Designing a nanobody against a Tumebacillus GAF domain

This site on a GAF domain-containing protein from Tumebacillus poses a mixed chemical problem. Greasy side chains lie among charged ones, beside a strand with backbone groups available for hydrogen bonding. A binder must cover the nonpolar surface without stranding polar atoms away from water.

Target sequence: MLHVHTRIQRELDRLRTEIEVDFVAIALTDPTEHVIRFRFVSGNRNDRYKRIVLRPGKGLAGTVIRMGRPLLMQFTEPKSLDDPREYSILLAEGLKSLVGVPMEADGGCVPSMMLVGCRSYREFSNEDVARILAKANELRAWIHRHDFPVYSKEKGHEGVNP

Starting nanobody: QVQLVESGGGLVQAGGSLRLSCAASGLAFSDYLLGWFRQAPGKEREFVAAITWDGSTNYADSVKGRFTISRDNSKNTQYLQMNSLKPEDTAVYYCAASQYIRRGDSTQYDYWGQGTQVTVSS

Predicted complex (target, then binder):
């Protein structure tokens, strides 16, 4: 349990440095509560991520998980958001650009995602997205193999089991 | 070879309506985020509207309530219904497609049409 957490944290810290971004996070779905929480972060300014709770299909993380596709978000002006509450992590961490990718495993049920972001304006190319997605899939295998108890069972029959 | 082709542009009186179409070949729109952008002379290309493959829509504030984006995957076509047109809507309108979800100010779509002129006279 502790070894897996420490290793995931180390890999996020490494990724943040390698791709030269300000923030990296992993959001996980709690199948019993049907909510999404940020469980791992690197480069955070504060601990506000701990209090962010998202419903499926809502906000950035909920959209990525539901659609099963990368999401790119980029702002040239801070006031271009229609509903700032949908983008709580972006506001909490002062991000101006980001990529969210689904963390998929075999079977196509993916209750998790990885977020990479910058506090400055940055364009992410398709090659950048592919690198981020590849790393997310690598880390997904680690999380899946060492599932936390909240992950392993779902009442809605949408579970991801090892 | 991917090709996106806009049609339906033209000259219209203020307060009038136009419907733009964009047909694709070489790709299946069902797998893409679809969008419309516009560019007036001497200005930067700007976002107008987008629609996801599950039907969720986003609009620029300047067109909310007046424009409606839609898609018909069986015809491999997207549409922009433009109502209550104003002279400031005069621009070349471009359709676009992206393999990823885009939010905010991003213009980094993967494929673009050649554009169709819309002119709104007073």
């Amino acid at each position: 349990m502790l070894h897996v957490h420490t290793r995931i944290q180390r890999e996020l810290d490494r990724l943040r440095t390698e791709i030269e971004v300000d923030f990296v996070a992993i959001a996980l779905t709690d199948p019993t509560e049907h909510v999404i929480r940020f469980r791992f972060v690197s480069g955070n300014r504060n601990d506000r991520y701990k209090r962010i709770v998202l419903r499926p299909g809502k906000g950035l993380a909920g959209t990525v998980i539901r659609m099963g596709r990368p999401l790119l978000m980029q702002f040239t002006e801070p006031k271009s958001l229609d509903d700032p509450r949908e983008y709580s992590i972006l506001l909490a961490e002062g991000l101006k650009s980001l990529v969210g990718v689904p963390m998929e495993a075999d079977g196509g049920c993916v209750p998790s995602m990885m977020l990479v972001g910058c506090r400055s304006y940055r364009e992410f190319s398709n090659e950048d997205v592919a690198r981020i997605l590849a790393k997310a899939n690598e880390l997904r295998a680690w999380i899946h193999r060492h599932d936390f108890p909240v992950y392993s069972k779902e009442k809605g029959h949408e579970g991801v089991n090892p | 070879q991917v090709q996106l082709v806009e049609s339906g542009g033209g000259l219209v009186q203020a307060g009038g309506s136009l419907r733009l179409s964009c047909a694709a070949s070489g790709l299946a729109f069902s797998d893409y985020l679809l969008g419309w952008f516009r560019q007036a002379p001497g200005k930067e290309r700007e976002f107008v509207a987008a629609i996801t493959w599950d039907g969720s829509t986003n609009y620029a504030d300047s067109v909310k309530g007046r424009f409606t984006i839609s898609r018909d995957n069986s015809k491999n076509t997207q549409y922009l219904q433009m109502n209550s047109l104003k002279p400031e809507d005069t621009a070349v309108y471009y359709c676009a497609a992206s393999q990823y979800i885009r939010r905010g100010d991003s213009t980094q779509y993967d494929y673009w049409g050649q554009g169709t002129q819309v002119t709104v006279s007073s």

All structures and outcomes here reflect how a predictive model sees the interface, and none comes from an experiment. Residues are numbered sequentially along each chain, not by an antibody scheme.

Initially, the nanobody's CDR3 pairs backbone to backbone with target Pro70, Leu72 and Gln74, while CDR2 meets target Arg66, Met67 and Arg69. Each round alters the running best, at first this starting design.

1. The binder takes glutamate in place of Trp53 and asparagine in place of Ser56 in CDR2, plus lysine in place of Arg103 in CDR3. Predicted affinity falls sharply, and the changes are dropped. No reliable pose emerges, so only the old contacts offer clues. Trp53 rests on target Met67 and Arg69, Ser56 grazes target Arg66, and Arg103 hydrogen-bonds to target Tyr87. Glutamate probably covers methionine poorly, and lysine may not reproduce arginine's bond.

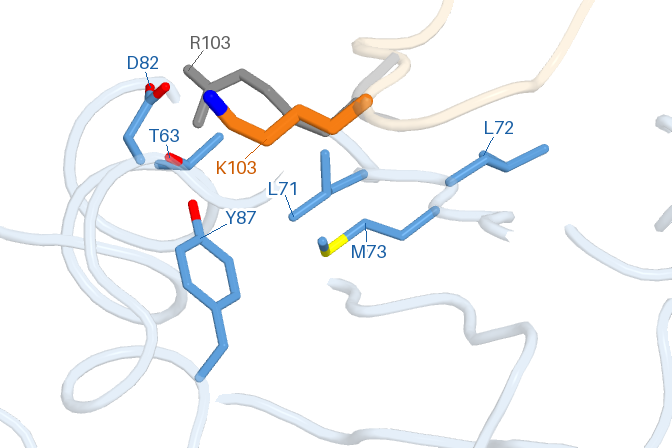
Lysine in place of binder Arg103 near target Met73 and Tyr87, with the old side chain gray, the new one orange and target residues blue. Throughout, dashed lines are the polar contacts of just the one model drawn; only those that persist from model to model count as bonds in the text.

2. Tyrosine in place of Asp54 in CDR2 comes with tryptophan in place of Tyr100 and tyrosine in place of Ile101 in CDR3. The set is expected to hurt badly and is discarded. Its placement is uncertain, but tyrosine cannot keep Asp54's salt bridge to target Arg66. Larger rings may also crowd the spots where Tyr100 meets target Pro70, Leu72 and Val129, and Ile101 meets target Met67 and Leu71.

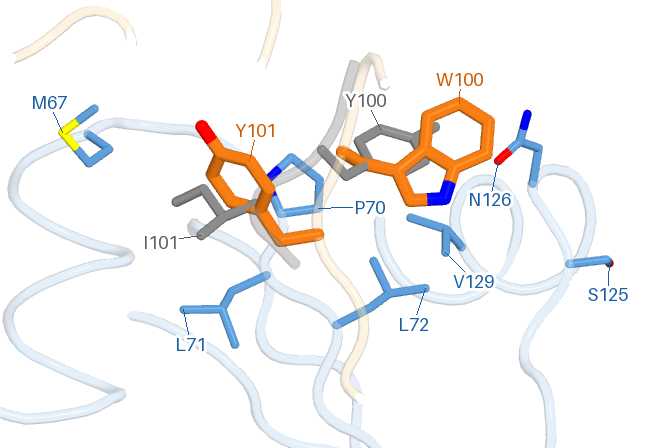
Tryptophan in place of Tyr100 and tyrosine in place of Ile101, overlaid on the earlier pose near target Met67, Pro70, Leu71 and Leu72.

3. Tyrosine in place of both Asp54 and Arg103, with serine in place of CDR3's Gly104, makes a far poorer predicted binder. The starting design stays. The model finds no convincing arrangement, though the charge facing target Arg66 is again gone. Gly104 only brushes target Gln74 and Phe75, but its flexibility might matter to the loop.

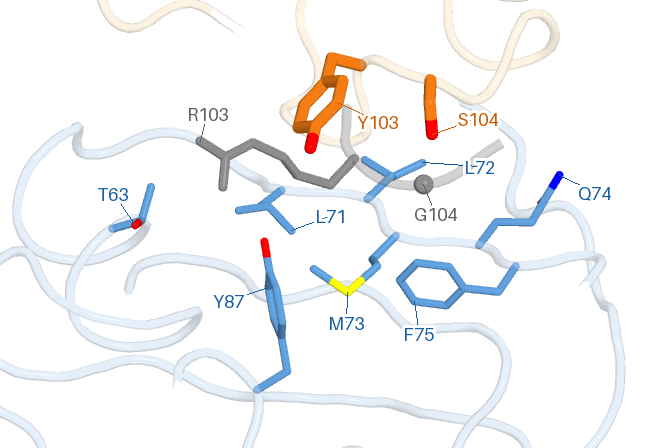
Tyrosine in place of Arg103 and serine in place of Gly104, overlaid on the earlier pose near target Met73, Gln74 and Tyr87.

4. With histidine in place of Trp53 and tryptophan in place of Arg103, the modelled interaction gets weaker, and the pair is set aside. His53 still lies against target Met67 and Arg69 and adds a hydrogen bond to the arginine. Trp103 keeps the backbone pairing and touches target Leu71 and Met73, but the bond to target Tyr87 disappears. Perhaps the ring, seated this way, buries too little to compensate.

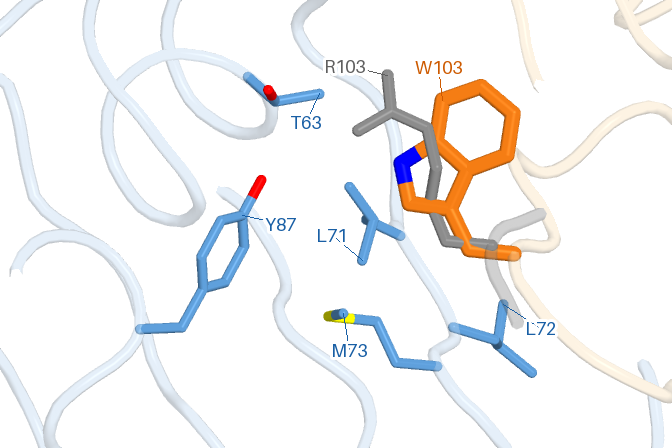
Tryptophan in place of Arg103 beside target Leu71, Met73 and Tyr87.

5. Leucine in place of Ser30 and tyrosine in place of Leu33 in CDR1 join arginine in place of CDR2's Asn58 and tryptophan in place of Arg103. Together they are predicted to boost binding, and they become the running best. Trp103 now contacts target Gly59, Leu60, Thr63 and Tyr87 as well as Leu71 and Met73, a largely nonpolar pocket suited to an indole ring. Leu30 and Tyr33 make no lasting target contact, and Arg58 just reaches target Tyr87. Given round 4, the tryptophan's benefit seems to depend on its companions, which may shape the loops indirectly.

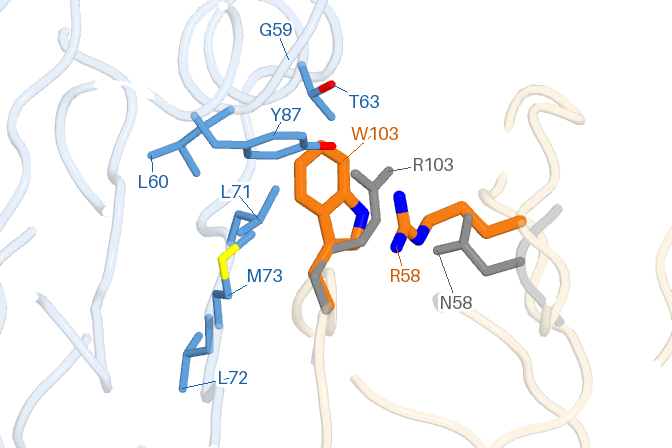
Tryptophan in place of Arg103 and arginine in place of Asn58, with target Gly59, Leu60, Thr63 and Tyr87.

6. Next come isoleucine in place of Asp54, glutamate in place of Arg58 and leucine in place of CDR3's Ser106. Predicted affinity falls steeply, so none is kept. Ile54 still touches target Met67 but cannot pair with Arg66, and Glu58 has no stable contact. Leu106 trades a hydrogen bond to target Gln74 for packing along Leu72, Met73 and Gln74. Binder Trp53 also leaves target Met67, and Trp103 leaves target Leu60, suggesting that the fit loosens more widely.

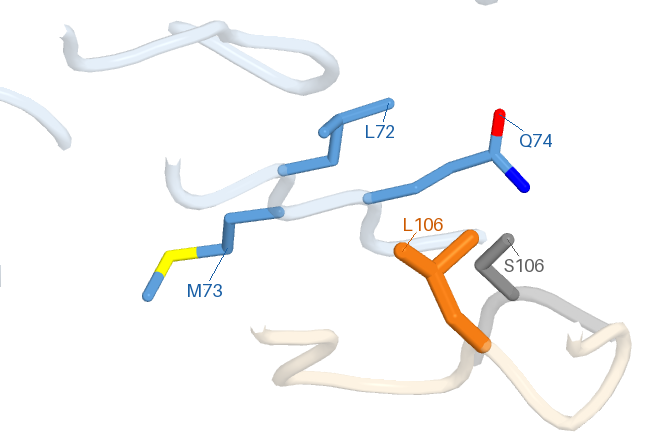
Leucine in place of Ser106 along target Leu72, Met73 and Gln74.

7. Glutamine in place of Asp54 and asparagine in place of Tyr100 are predicted to diminish binding greatly, leaving the running best unchanged. There is no trustworthy pose to inspect. Glutamine lacks the charge that complements target Arg66, and asparagine is probably too small and polar to replace a ring spanning target Pro70, Leu72, Asn126 and Val129.

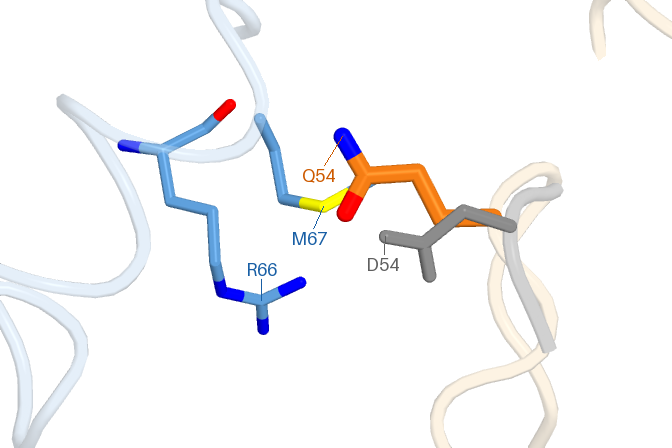
Glutamine in place of Asp54, overlaid on the earlier pose beside target Arg66 and Met67.

8. Serine goes in place of Asp54, and methionine in place of both Ile101 and Gly104. The modelled interaction gets much weaker, and the variant is abandoned. Its binding mode is unresolved. Besides the loss of the acid, flexible methionine may brace the backbone pairing with target Pro70 and Leu72 less well than branched isoleucine does.

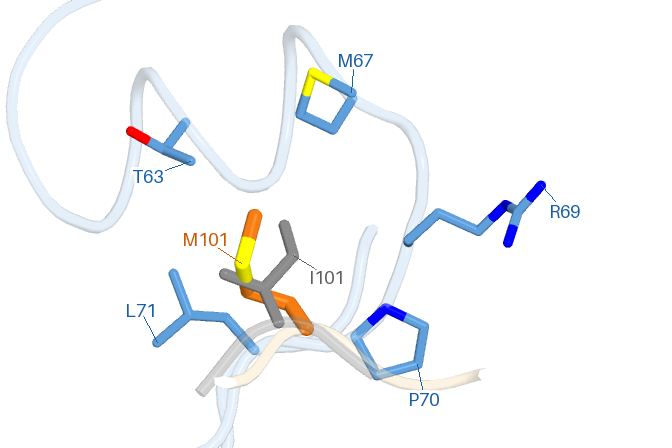
Methionine in place of Ile101, overlaid on the earlier pose near target Met67, Pro70 and Leu71.

9. Within CDR3, isoleucine in place of Arg102 and proline in place of Asp105 are expected to help, and both carry forward. Ile102 lies on target Leu72, as the arginine does. Pro105 gives up hydrogen bonds to target Gln74 and Thr76 and only skims Gln74, while binder Gln108 shifts its hydrogen bond from target Glu123 to the backbone of Phe124. These contacts do not explain the gain, although proline may stiffen the loop in a useful shape.

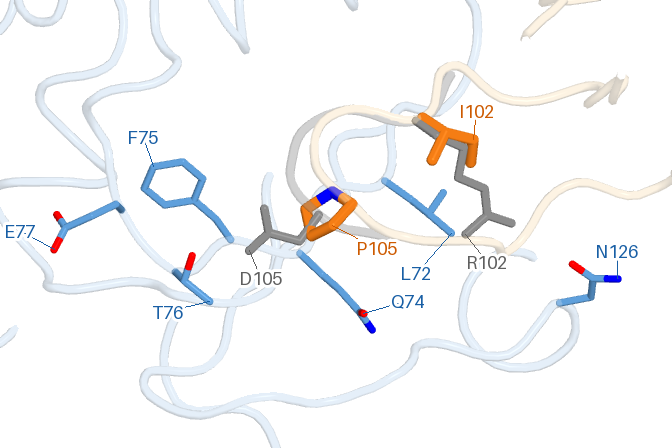
Proline in place of Asp105 and isoleucine in place of Arg102, near target Leu72, Gln74 and Thr76.

10. This round puts serine in place of Asp54 and, in CDR3, lysine in place of Gln99, valine in place of Ile101 and threonine in place of Ile102. The result is a much poorer predicted binder and is not retained. Without a dependable pose, the causes are guesses. The salt bridge goes, the smaller side chains offer less to target Met67, Leu71 and Leu72, and lysine brings positive charge to a position whose backbone bonds with target Arg69.

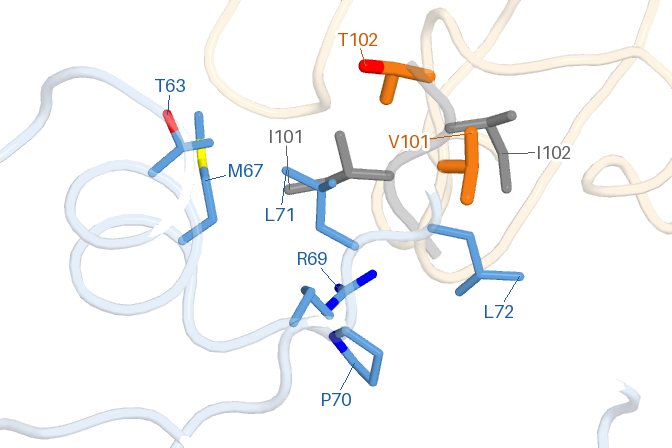
Valine in place of Ile101 and threonine in place of Ile102, overlaid on the earlier pose near target Met67, Leu71 and Leu72.

11. With tyrosine in place of CDR1's Asp31 and leucine in place of both Gln108 and Asp110 in CDR3, predicted affinity falls a long way. The running best stands. Tyr31 keeps a backbone hydrogen bond to target Arg69 but loses the salt bridge. Leu108 forfeits the contact with target Glu123 and the bond to Phe124, and Leu110 drifts from target Asn126. Although binder Tyr100 gains a bond to Asn126, this polar rim seems ill suited to greasy replacements.

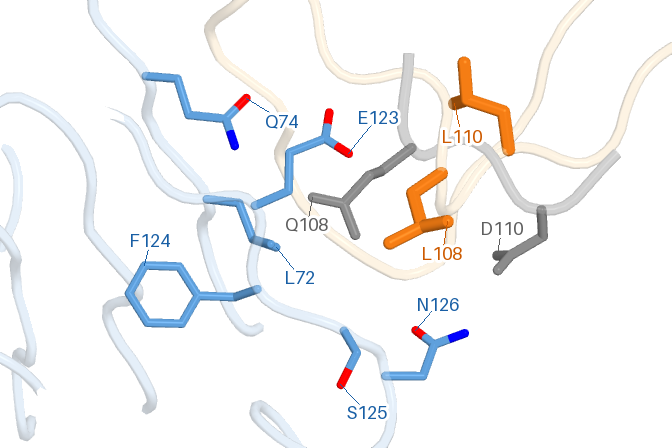
Leucine in place of Gln108 and of Asp110, near target Glu123, Phe124 and Asn126.

12. Arginine in place of Ile102, tyrosine in place of Trp103 and glycine in place of Pro105 are expected to hurt severely and are not adopted. Tyr103 holds target Leu71 and Met73 but no longer reaches Gly59, Leu60, Thr63 or Tyr87. Arg102 only grazes target Leu72 and Asn126, Gly105 makes no consistent contact, and Gln108 loses its bond to target Phe124. An underfilled pocket and a floppier loop are plausible causes.

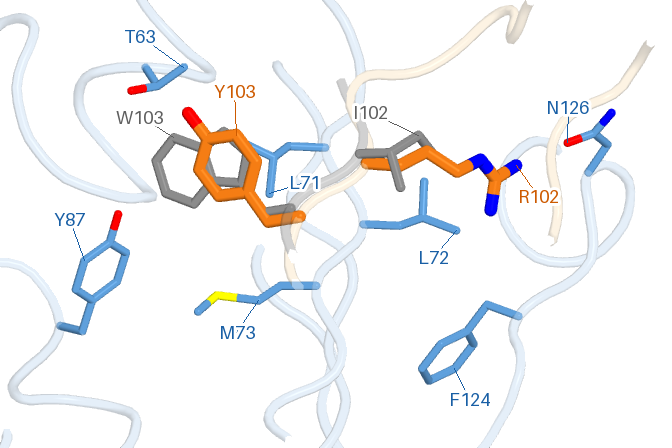
Tyrosine in place of Trp103 and arginine in place of Ile102, with target Thr63, Leu72, Met73 and Tyr87.

13. Serine in place of Asp54, paired with tyrosine in place of Gln108, leaves the modelled interaction far weaker, so both are dropped. Ser54 loses target Arg66 and scarcely touches Met67. Tyr108 lies against target Gln74 and Glu123 but lacks the bond to Phe124. The extra packing apparently cannot repay the lost polar contacts.

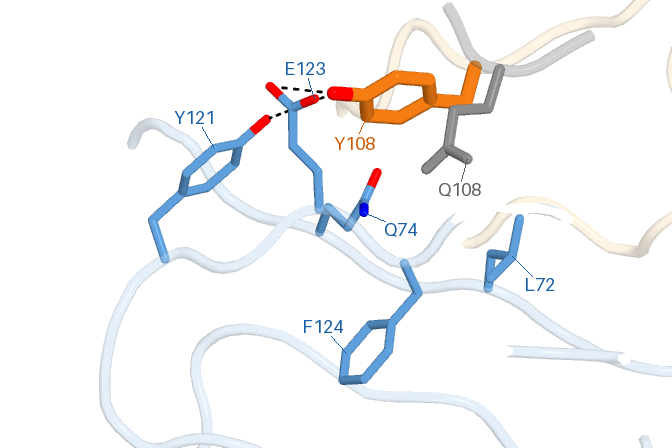
Tyrosine in place of Gln108 beside target Gln74, Glu123 and Phe124.

14. Phenylalanine in place of Tyr100, leucine in place of Ile102 and threonine in place of Trp103 are predicted to diminish binding drastically, and the running best is unchanged. The model cannot settle on a pose. The first two changes are chemically mild, so suspicion falls on threonine, which is too small to span the pocket from target Leu60 to Tyr87.

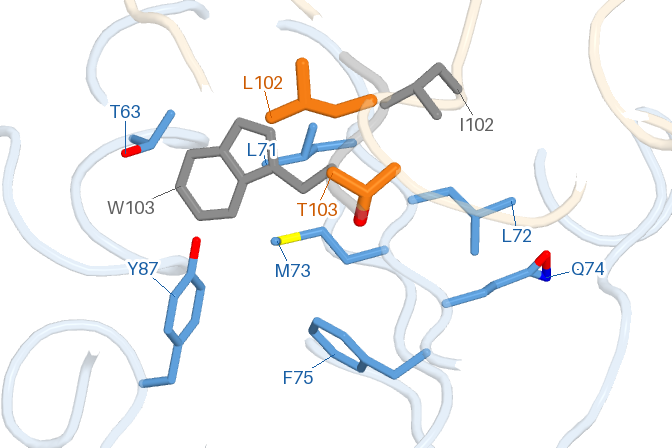
Threonine in place of Trp103 and leucine in place of Ile102, overlaid on the earlier pose near target Thr63, Leu72 and Tyr87.

15. Serine in place of CDR2's Thr52, histidine in place of Trp53 and arginine in place of Ile102 give a better predicted binder, and all are kept. His53 preserves the packing on target Met67 and Arg69 and hydrogen-bonds to Arg69, while Ser52 eases away from Met67 and Arg102 from Leu72. On the rim, binder Ser106 bonds to target Glu123, and Asp110 bonds to target Asn126, which Tyr100 also touches. Binder Asp31 and Gln108 lose their hydrogen bonds to target Arg69 and Phe124. His53 and Arg102 each appear in poorer variants too, so the credit belongs to the combination.

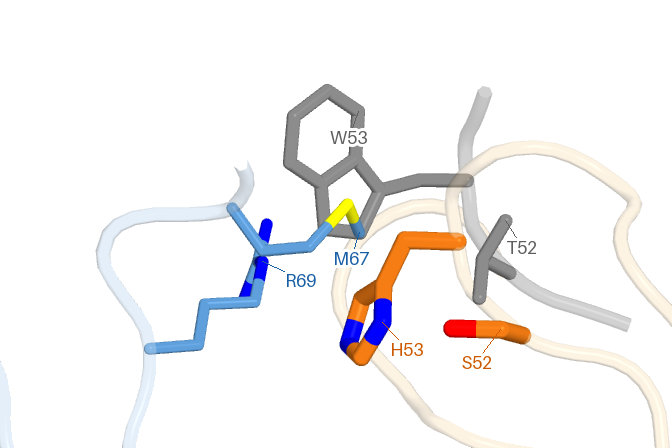
Histidine in place of Trp53 and serine in place of Thr52, beside target Met67 and Arg69.

The round 15 design is the best overall, with a confidently modelled interface and much stronger predicted binding than the start. It carries Leu30, Tyr33, Ser52, His53, Arg58, Trp103 and Pro105, with position 102 back to its original arginine.

Final nanobody: QVQLVESGGGLVQAGGSLRLSCAASGLAFLDYYLGWFRQAPGKEREFVAAISHDGSTRYADSVKGRFTISRDNSKNTQYLQMNSLKPEDTAVYYCAASQYIRWGPSTQYDYWGQGTQVTVSS

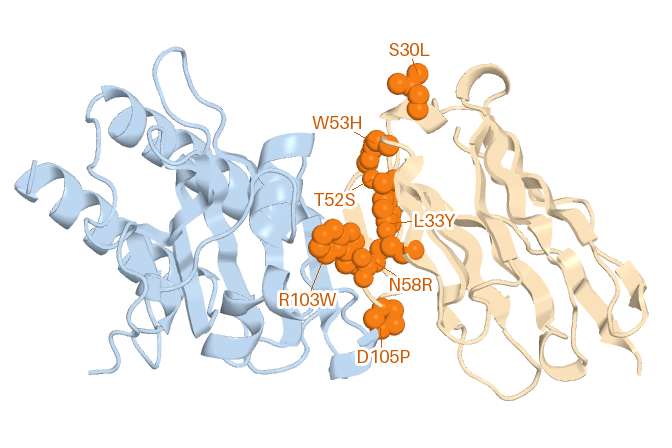
The final complex, with the target pale blue, the binder pale orange and side chains that differ from the start as orange spheres.

For this target, the predictions favor a CDR3 that pairs with the backbone at target Pro70, Leu72 and Gln74 and covers the nonpolar surface alongside. That means tyrosine at binder position 100 over target Pro70, Leu72 and Val129, isoleucine at 101 against target Met67 and Leu71, and a well-seated tryptophan at 103 between target Leu60, Thr63, Met73 and Tyr87. Position 102 accepts arginine or isoleucine, and proline suits 105.

Around this core, they favor a ring at binder position 53 against target Met67 and Arg69, aspartate at 54 facing target Arg66, and polar residues at 106, 108 and 110 toward target Glu123 and Asn126. They argue against removing the acid at 54, shrinking Trp103, resizing Tyr100 or Ile101, and making the rim greasy. Since no change is tested alone, these preferences remain inferences from combinations.